A helical minibinder against an HPr family protein

The target was an HPr family phosphocarrier protein from Metabacillus, possibly represented by a single domain.

Target sequence: MIKKQFKMKPNTGIARLSAMLVIVSSRFSSKIELEYQGHKVNLKNSAQSLMELMDLKLYPGCQFLITVHGVDAYEALHTINVHIREAQAVKNSKKLVLLENVKLSL

Starting binder, 94 residues: SEEEEREEREELMVLTTVFAVQDGLPPEIIQLLVELVEAGGGDVPEKEIKQILRYMHKIKNGGPREKRRAIRELKRLLRRLIKYARRAQRARNQ

In silico complex, binder last:
């Protein structure tokens, strides 16, 4: 079991960060939890995880803990750290590309 | 700010639509989600986004009866939200 505390930068997109955490977490076999103010969210439950993250009411500047347990735990935490840094750097405008890819999948 | 909150809801609705594809939801639901995003994903209140996610969870994980009910209810919700978003967009374009 490994843990890392993260701090959200003031200009962080909460929805994008939350969704990316859930998407990234689905790639690993480890158990992955986010803890904030005593509340724990399992990040591997797809839509349910996103709904629970929205209920935490995270805000820019807050701190949260990510706990990872499993055989790929170090790879998972490293990948999560990279994506959190990317999500906080500049709000990207990939939503049009994502929507077009969805349309193509229909 | 309200503009930032609207942008966040719009981004969240796009990502919700991506989740629907990843979870293998019926194409008709995915088409309605795309239509809603194009009409104005930022007009969807957070409570309604949560309700969409709740139905998606039931569709993915429910038994046959619960899945059929959740699909029916989600279609009704999405059609209602699309009408709402289109009215809101027309009001802003005047």
């Amino acid at each position: 079991m490994i843990k890392k505390q993260f701090k959200m930068k003031p200009n962080t997109g909460i929805a994008r960060l939350s969704a990316m955490l859930v998407i990234v977490s689905s790639r690993f076999s480890s158990k992955i939890e986010l803890e904030y103010q005593g509340h724990k969210v399992n990040l591997k439950n797809s839509a349910q995880s996103l709904m629970e993250l929205m209920d935490l009411k995270l805000y820019p500047g807050c701190q949260f803990l990510i706990t990872v347990h499993g055989v790929d735990a170090y790879e998972a935490l490293h990948t999560i750290n990279v994506h959190i840094r990317e999500a906080q750097a500049v709000k990207n405008s990939k939503k049009l590309v994502l929507l077009e890819n969805v349309k193509l999948s229909l | 700010s309200e503009e930032e909150e609207r942008e966040e809801r719009e981004e969240l609705m796009v990502l919700t639509t991506v989740f629907a594809v990843q979870d293998g939801l019926p194409p008709e639901i995915i088409q309605l989600l795309v239509e809603l995003v194009e009409a104005g994903g930022g007009d969807v209140p957070e409570k309604e986004i949560k309700q969409i996610l709740r139905y998606m969870h039931k569709i993915k994980n429910g038994g046959p009866r619960e899945k059929r009910r959740a699909i029916r209810e989600l279609k009704r919700l999405l059609r209602r939200l699309i009408k709402y978003a289109r009215r809101a967009q027309r009001a802003r374009n005047q």

The target's site was mostly helical. It offered nonpolar side chains around A15 to I23, L50 to M54 and L98 to V102, with the charges of R16, D55, K57, K95 and K103 nearby. The binder faced it with helices 1, 2 and 3.

All structures and binding outcomes here were computed, and none was measured. In each round a script made replacements in the incumbent, the best binder so far, and the variant was ranked against it.

1. Replacing E to Y at position 8, F to W at position 19 and V to H at position 21, all in helix 1, ranked lower. Y8 still lay against target A15 but lost the glutamate's hydrogen bond to its backbone. W19 exchanged target A19 and I23 for S46 and A47, while H21 kept target V102 and added S105. Binder D23 also lost its hydrogen bond to target S46. The missing polar contacts may have outweighed the new packing.

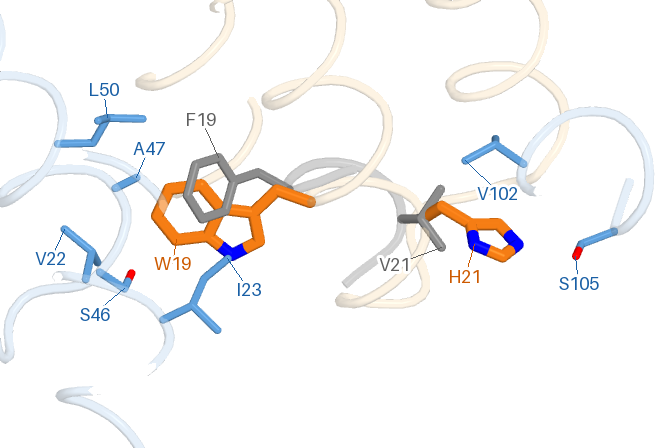
F to W at position 19 and V to H at position 21 near target V22, L50, V102 and S105, with old side chains gray, new ones orange and target residues blue. These views use one predicted model apiece and draw its polar contacts as dashes; a bond that most other predictions lack is treated as absent in the text.

2. E to I at position 11 with L to F at position 12 was predicted to weaken binding. I11 traded a salt bridge to target R16 for packing against A15 and R16. F12 met the same target residues as leucine, A15, L50 and M54, so its extra bulk found no new partner. Either replacement could have been responsible.

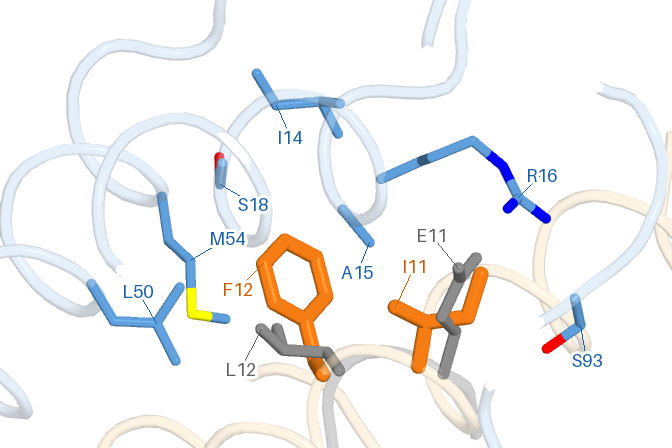
E to I at position 11 and L to F at position 12 beside target A15, R16, L50 and M54.

3. E to K at position 8 and H to F at position 57 were together predicted to be very damaging, and the binder could not be placed reliably. E8 had hydrogen-bonded to the backbone of target A15, and H57, in helix 3, had rested on target Q48. Lysine cannot accept a hydrogen bond as glutamate can, which offered one possible explanation.

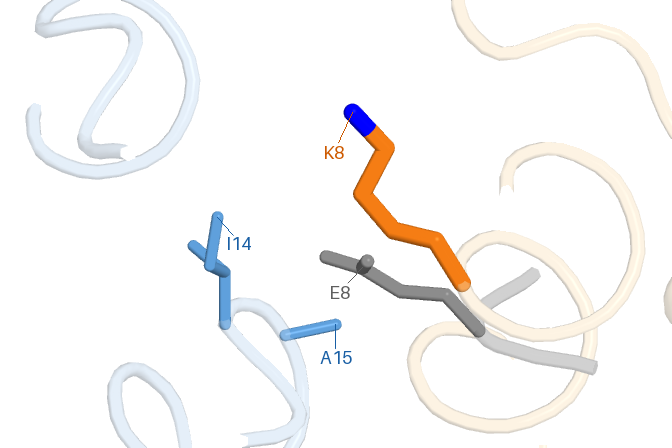
E to K at position 8 beside target I14 and A15.

4. E to D at position 38, in helix 2, ranked far lower and left the binding mode uncertain. E38 had formed a salt bridge with target K103. Aspartate keeps the charge but is one carbon shorter and less suited to helices, so reach or helix stability may have suffered. The contacts alone did not explain so large an effect.

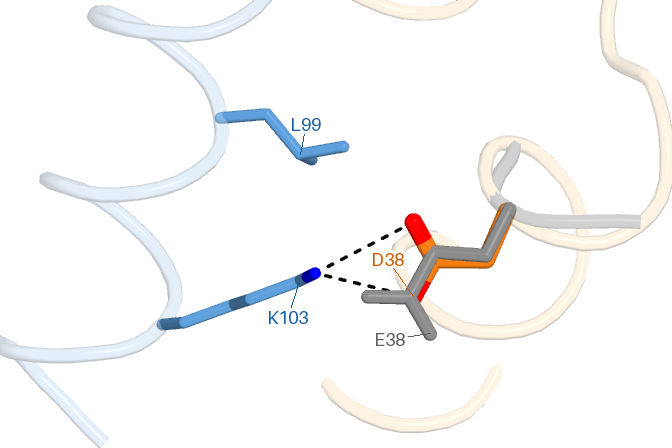
E to D at position 38 near target L99 and K103.

5. V to F at position 18, E to K at position 46 and R to N at position 54 were predicted to be very harmful, with no dependable complex emerging. Binder V18 had only grazed target L98 and V102, while E46 and R54 of helix 3 had lain against target M54 and M51. Added bulk, a reversed charge and a shortened side chain were all plausible causes.

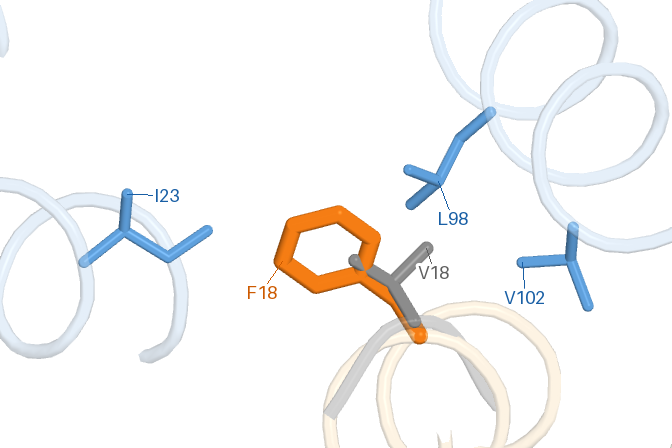
V to F at position 18 among target I23, L98 and V102.

6. The variant with E to Y at position 7 and E to D at position 46 ranked lower, and its placement was uncertain. Binder E7 had made no lasting contact, whereas E46 had packed against target M54. The shorter aspartate may have covered that methionine less well, although the tyrosine's share was unknown.

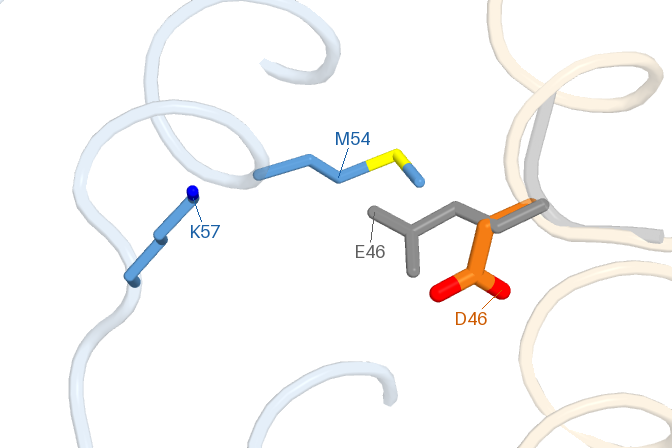
E to D at position 46 near target M54 and K57.

7. E to W at position 11 was predicted to strengthen binding, and this variant became the incumbent. In place of the salt bridge to target R16, the tryptophan packed against R16, V90, K94 and K95 and hydrogen-bonded to N92, which binder E7 now also reached. A broad indole ring can cover the carbon stems of arginine and lysine while donating a hydrogen bond, and this probably repaid the lost charge pair.

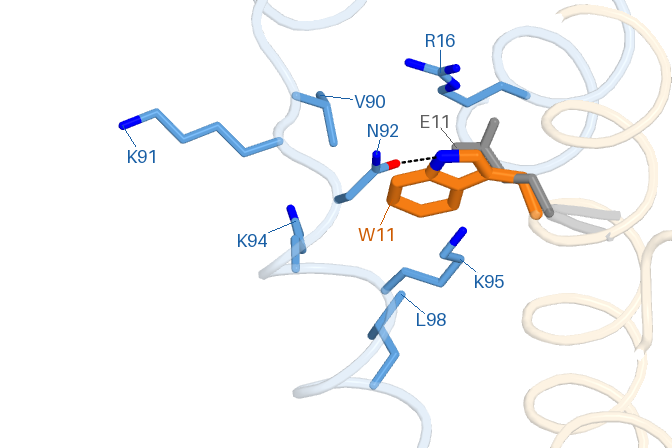
E to W at position 11 among target R16, V90, N92, K94 and K95.

8. E to M at position 8, F to Y at position 19 and E to Q at position 46 ranked far lower, giving no trustworthy arrangement of the chains. Methionine could not be expected to reproduce E8's hydrogen bonds to the backbone of target I14 and A15. Tyrosine added a hydroxyl where F19 had met the nonpolar target residues V22, I23 and L50, and glutamine removed a charge beside target M54. Their effects could not be separated.

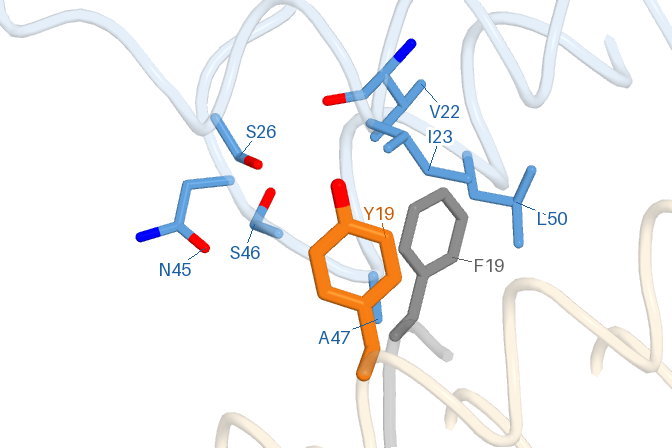
F to Y at position 19 near target V22, I23, S46 and L50.

9. L to F at position 12, P to Y at position 27 and K to I at position 50 were predicted to be harmful. F12 again found only the leucine's partners, and Y27 turned a glancing contact with target L106 into packing. I50 stayed against target M54 but gave up the salt bridge to D55, and binder E46 lost its contact with that methionine. A weaker hold by helix 3 may have contributed.

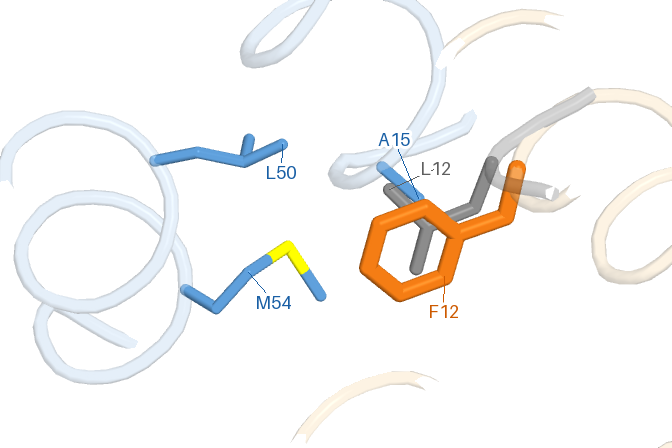
L to F at position 12 beside target A15, L50 and M54.

10. W to E at position 11, V to A at position 14 and F to I at position 19 ranked higher, and all three were carried forward. E11 restored the salt bridge to target R16, surrendering the tryptophan's wider contacts. Binder A14 touched target L98 where valine had touched K95, and I19 kept target V22, I23 and L50 while adding S46. Since tryptophan alone had beaten glutamate, the gain probably involved the smaller side chains at positions 14 and 19, which perhaps let helix 1 sit better.

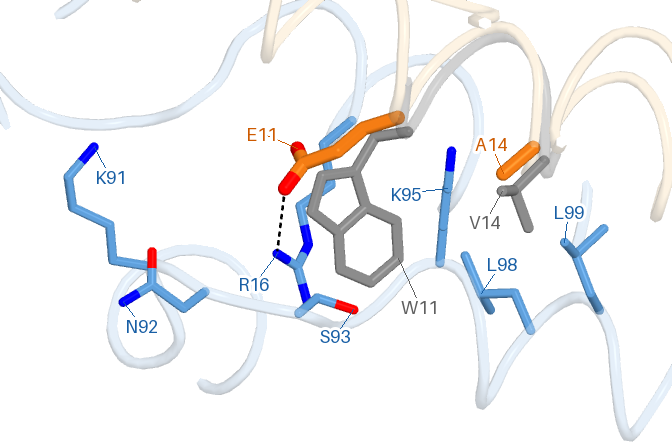
W to E at position 11 and V to A at position 14 near target R16, N92, K95 and L98.

11. E to Y at position 11, P to L at position 27 and H to S at position 57 were predicted to weaken binding. Y11 exchanged the salt bridge for packing on target R16, N92 and K95, and L27 reached target L106. The short S57 only brushed target Q48, where histidine had packed. The gains, including new hydrogen bonds from binder E8 and K60, apparently did not cover the losses.

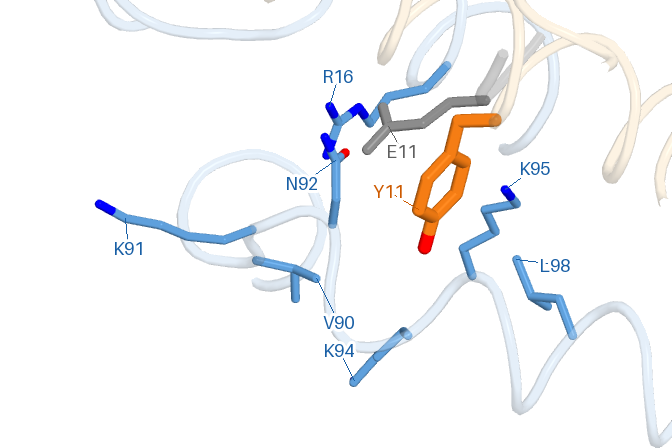
E to Y at position 11 among target R16, N92 and K95.

12. On its own, E to L at position 8 ranked far lower. Leucine packed against target G13 and R16, but the packing on A15 and the hydrogen bond to its backbone were gone. A carboxylate can satisfy exposed backbone amides near the start of a helix, as here, whereas leucine cannot. That reading also fitted the losing variants with tyrosine, lysine or methionine at this position.

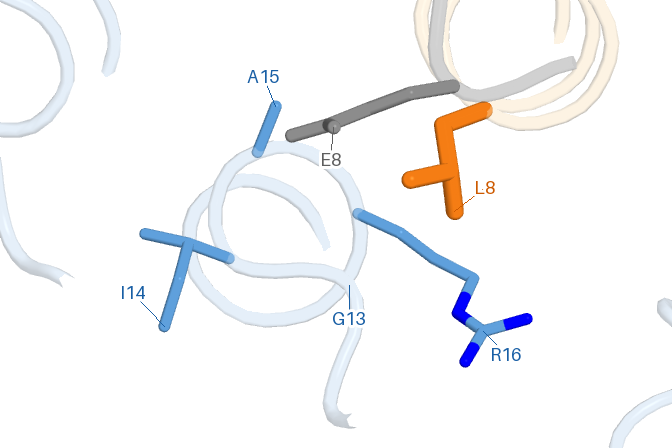
E to L at position 8 beside target G13, I14, A15 and R16.

13. I to M at position 19 was predicted to be tolerated, with no clear gain, and isoleucine stayed. Methionine retained target V22, I23, S46 and L50 and reached A47, which binder M56 ceased to touch. This patch seemed to accept either medium-sized nonpolar side chain.

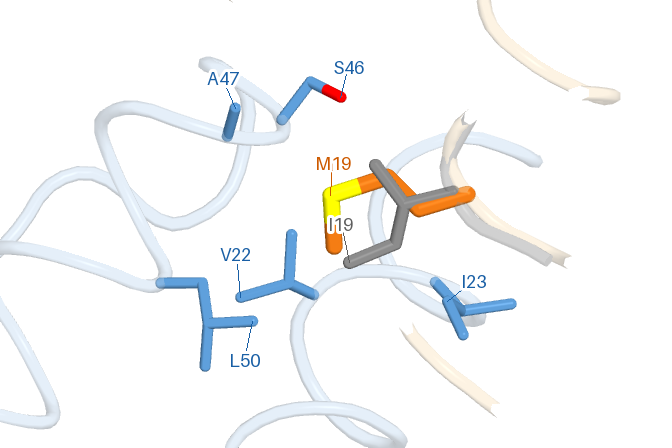
I to M at position 19 among target V22, I23, S46, A47 and L50.

14. L to F at position 12, I to V at position 19 and E to K at position 38 ranked lower. F12 added no partner, the shorter V19 lost target V22 and L50, and K38 made no steady contact in place of the salt bridge to target K103. Each could have cost something. The complex was still modelled without that bridge, so its loss was unlikely to be the whole explanation for round 4.

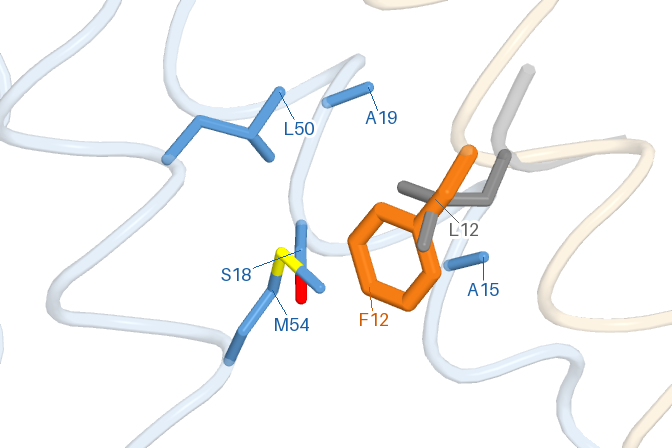
L to F at position 12 near target A15, A19, L50 and M54.

15. T to I at position 16 with V to K at position 21 was predicted to be advantageous, and the pair entered the incumbent. I16 packed against target L50, which the partly polar threonine had scarcely reached. K21 left target V102 to lie against S105 and hydrogen-bond to its backbone, as suits a long side chain with a donor at its tip. Binder A14, V18 and I49 also gained packing on target L99, L98 and M54, respectively. Neither replacement was tested alone.

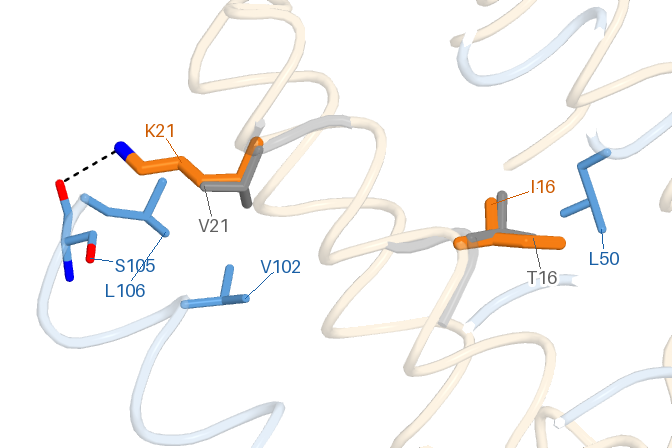
T to I at position 16 and V to K at position 21 near target L50, V102 and S105.

16. K to R at position 50 was predicted to be harmless but no better, so lysine remained. Arginine likewise packed on target M54, paired with D55 and sat near the like charge of K57, although binder I49 lost its contact with M54. Either long, positive side chain appeared to serve.

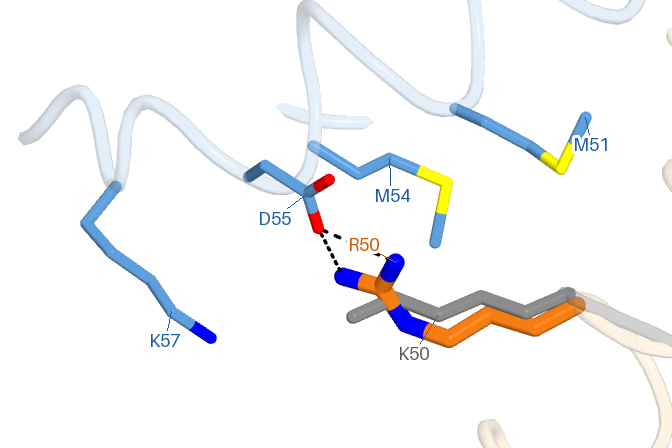
K to R at position 50 beside target M54, D55 and K57.

17. I to Y at position 19, I to E at position 30 and L to M at position 53 ranked far lower, and no convincing complex was obtained. Binder I19 had packed on target V22, I23 and S46, I30 on target L106, and L53 on target A47, L50 and M51. A bulky polar ring or a new charge could have disrupted these largely nonpolar contacts, though the methionine could not be ruled out.

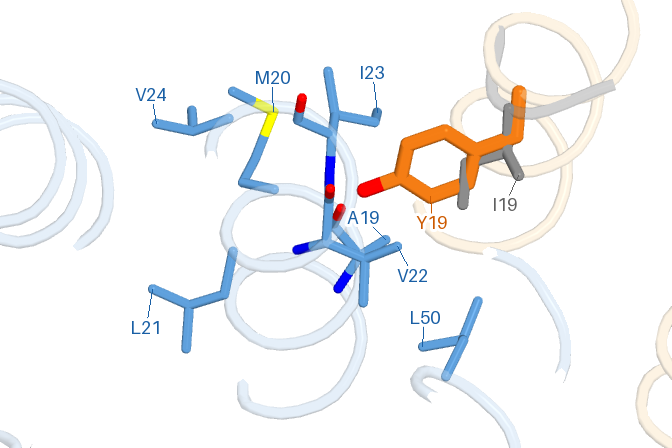
I to Y at position 19, laid onto the earlier design's pose, near target A19, V22, I23 and L50.

18. E to D at position 4 with L to V at position 12 ranked about level, leaving the incumbent in place. Position 4 had no steady contact with either side chain. V12 kept target A15 and added R16, while binder A14 and L15 lost target L99 and M20. Position 12 therefore seemed not to need leucine's full length.

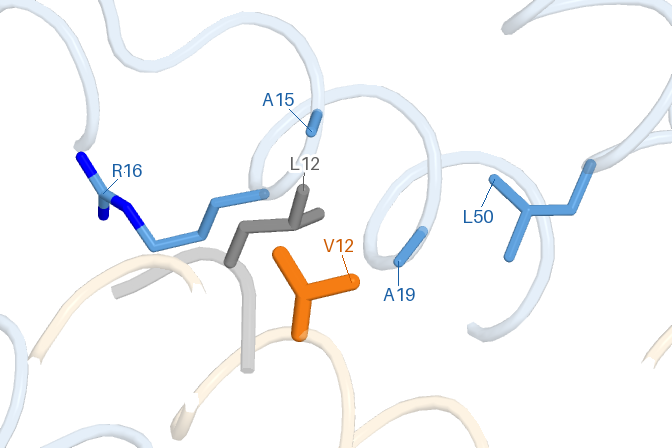
L to V at position 12 near target A15, R16, A19 and L50.

The best design came from round 15 and ranked far higher than the start, with a confidently predicted interface. It retained V to A at position 14, T to I at position 16, F to I at position 19 and V to K at position 21, all in helix 1.

Final sequence: SEEEEREEREELMALITVIAKQDGLPPEIIQLLVELVEAGGGDVPEKEIKQILRYMHKIKNGGPREKRRAIRELKRLLRRLIKYARRAQRARNQ

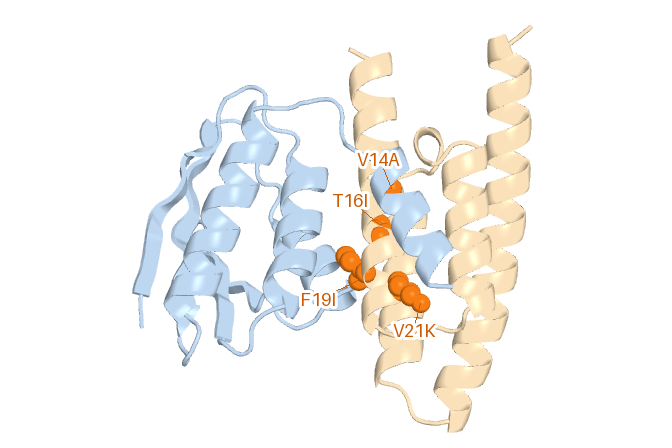
The whole final complex, with the target pale blue, the binder pale orange and side chains that differ from the start shown as orange spheres.

The predictions favored a helix 1 with an aliphatic face and polar anchors. Binder L15, I16, V18 and I19 covered target A19 to I23, L50 and L98, with a small alanine at position 14. Isoleucine or methionine suited position 19, and leucine or valine position 12. The clearest anchor was binder E8 at the target backbone around I14 and A15, with K21 hydrogen-bonded to the backbone of target S105. Position 11 could meet target R16 through glutamate's charge or, in an earlier design, tryptophan's ring.

In helices 2 and 3, the predictions favored keeping glutamate at position 38 opposite target K103 and lysine or arginine at position 50 opposite target D55. Nonpolar I30 and L53 covered target L106 and the patch from A47 to M51. The replacements most clearly to avoid were leucine at position 8 and aspartate at position 38. Phenylalanine at position 12, tyrosine, tryptophan or valine at position 19, and changes to E46 also appeared only in lower-ranked designs, but always alongside other replacements.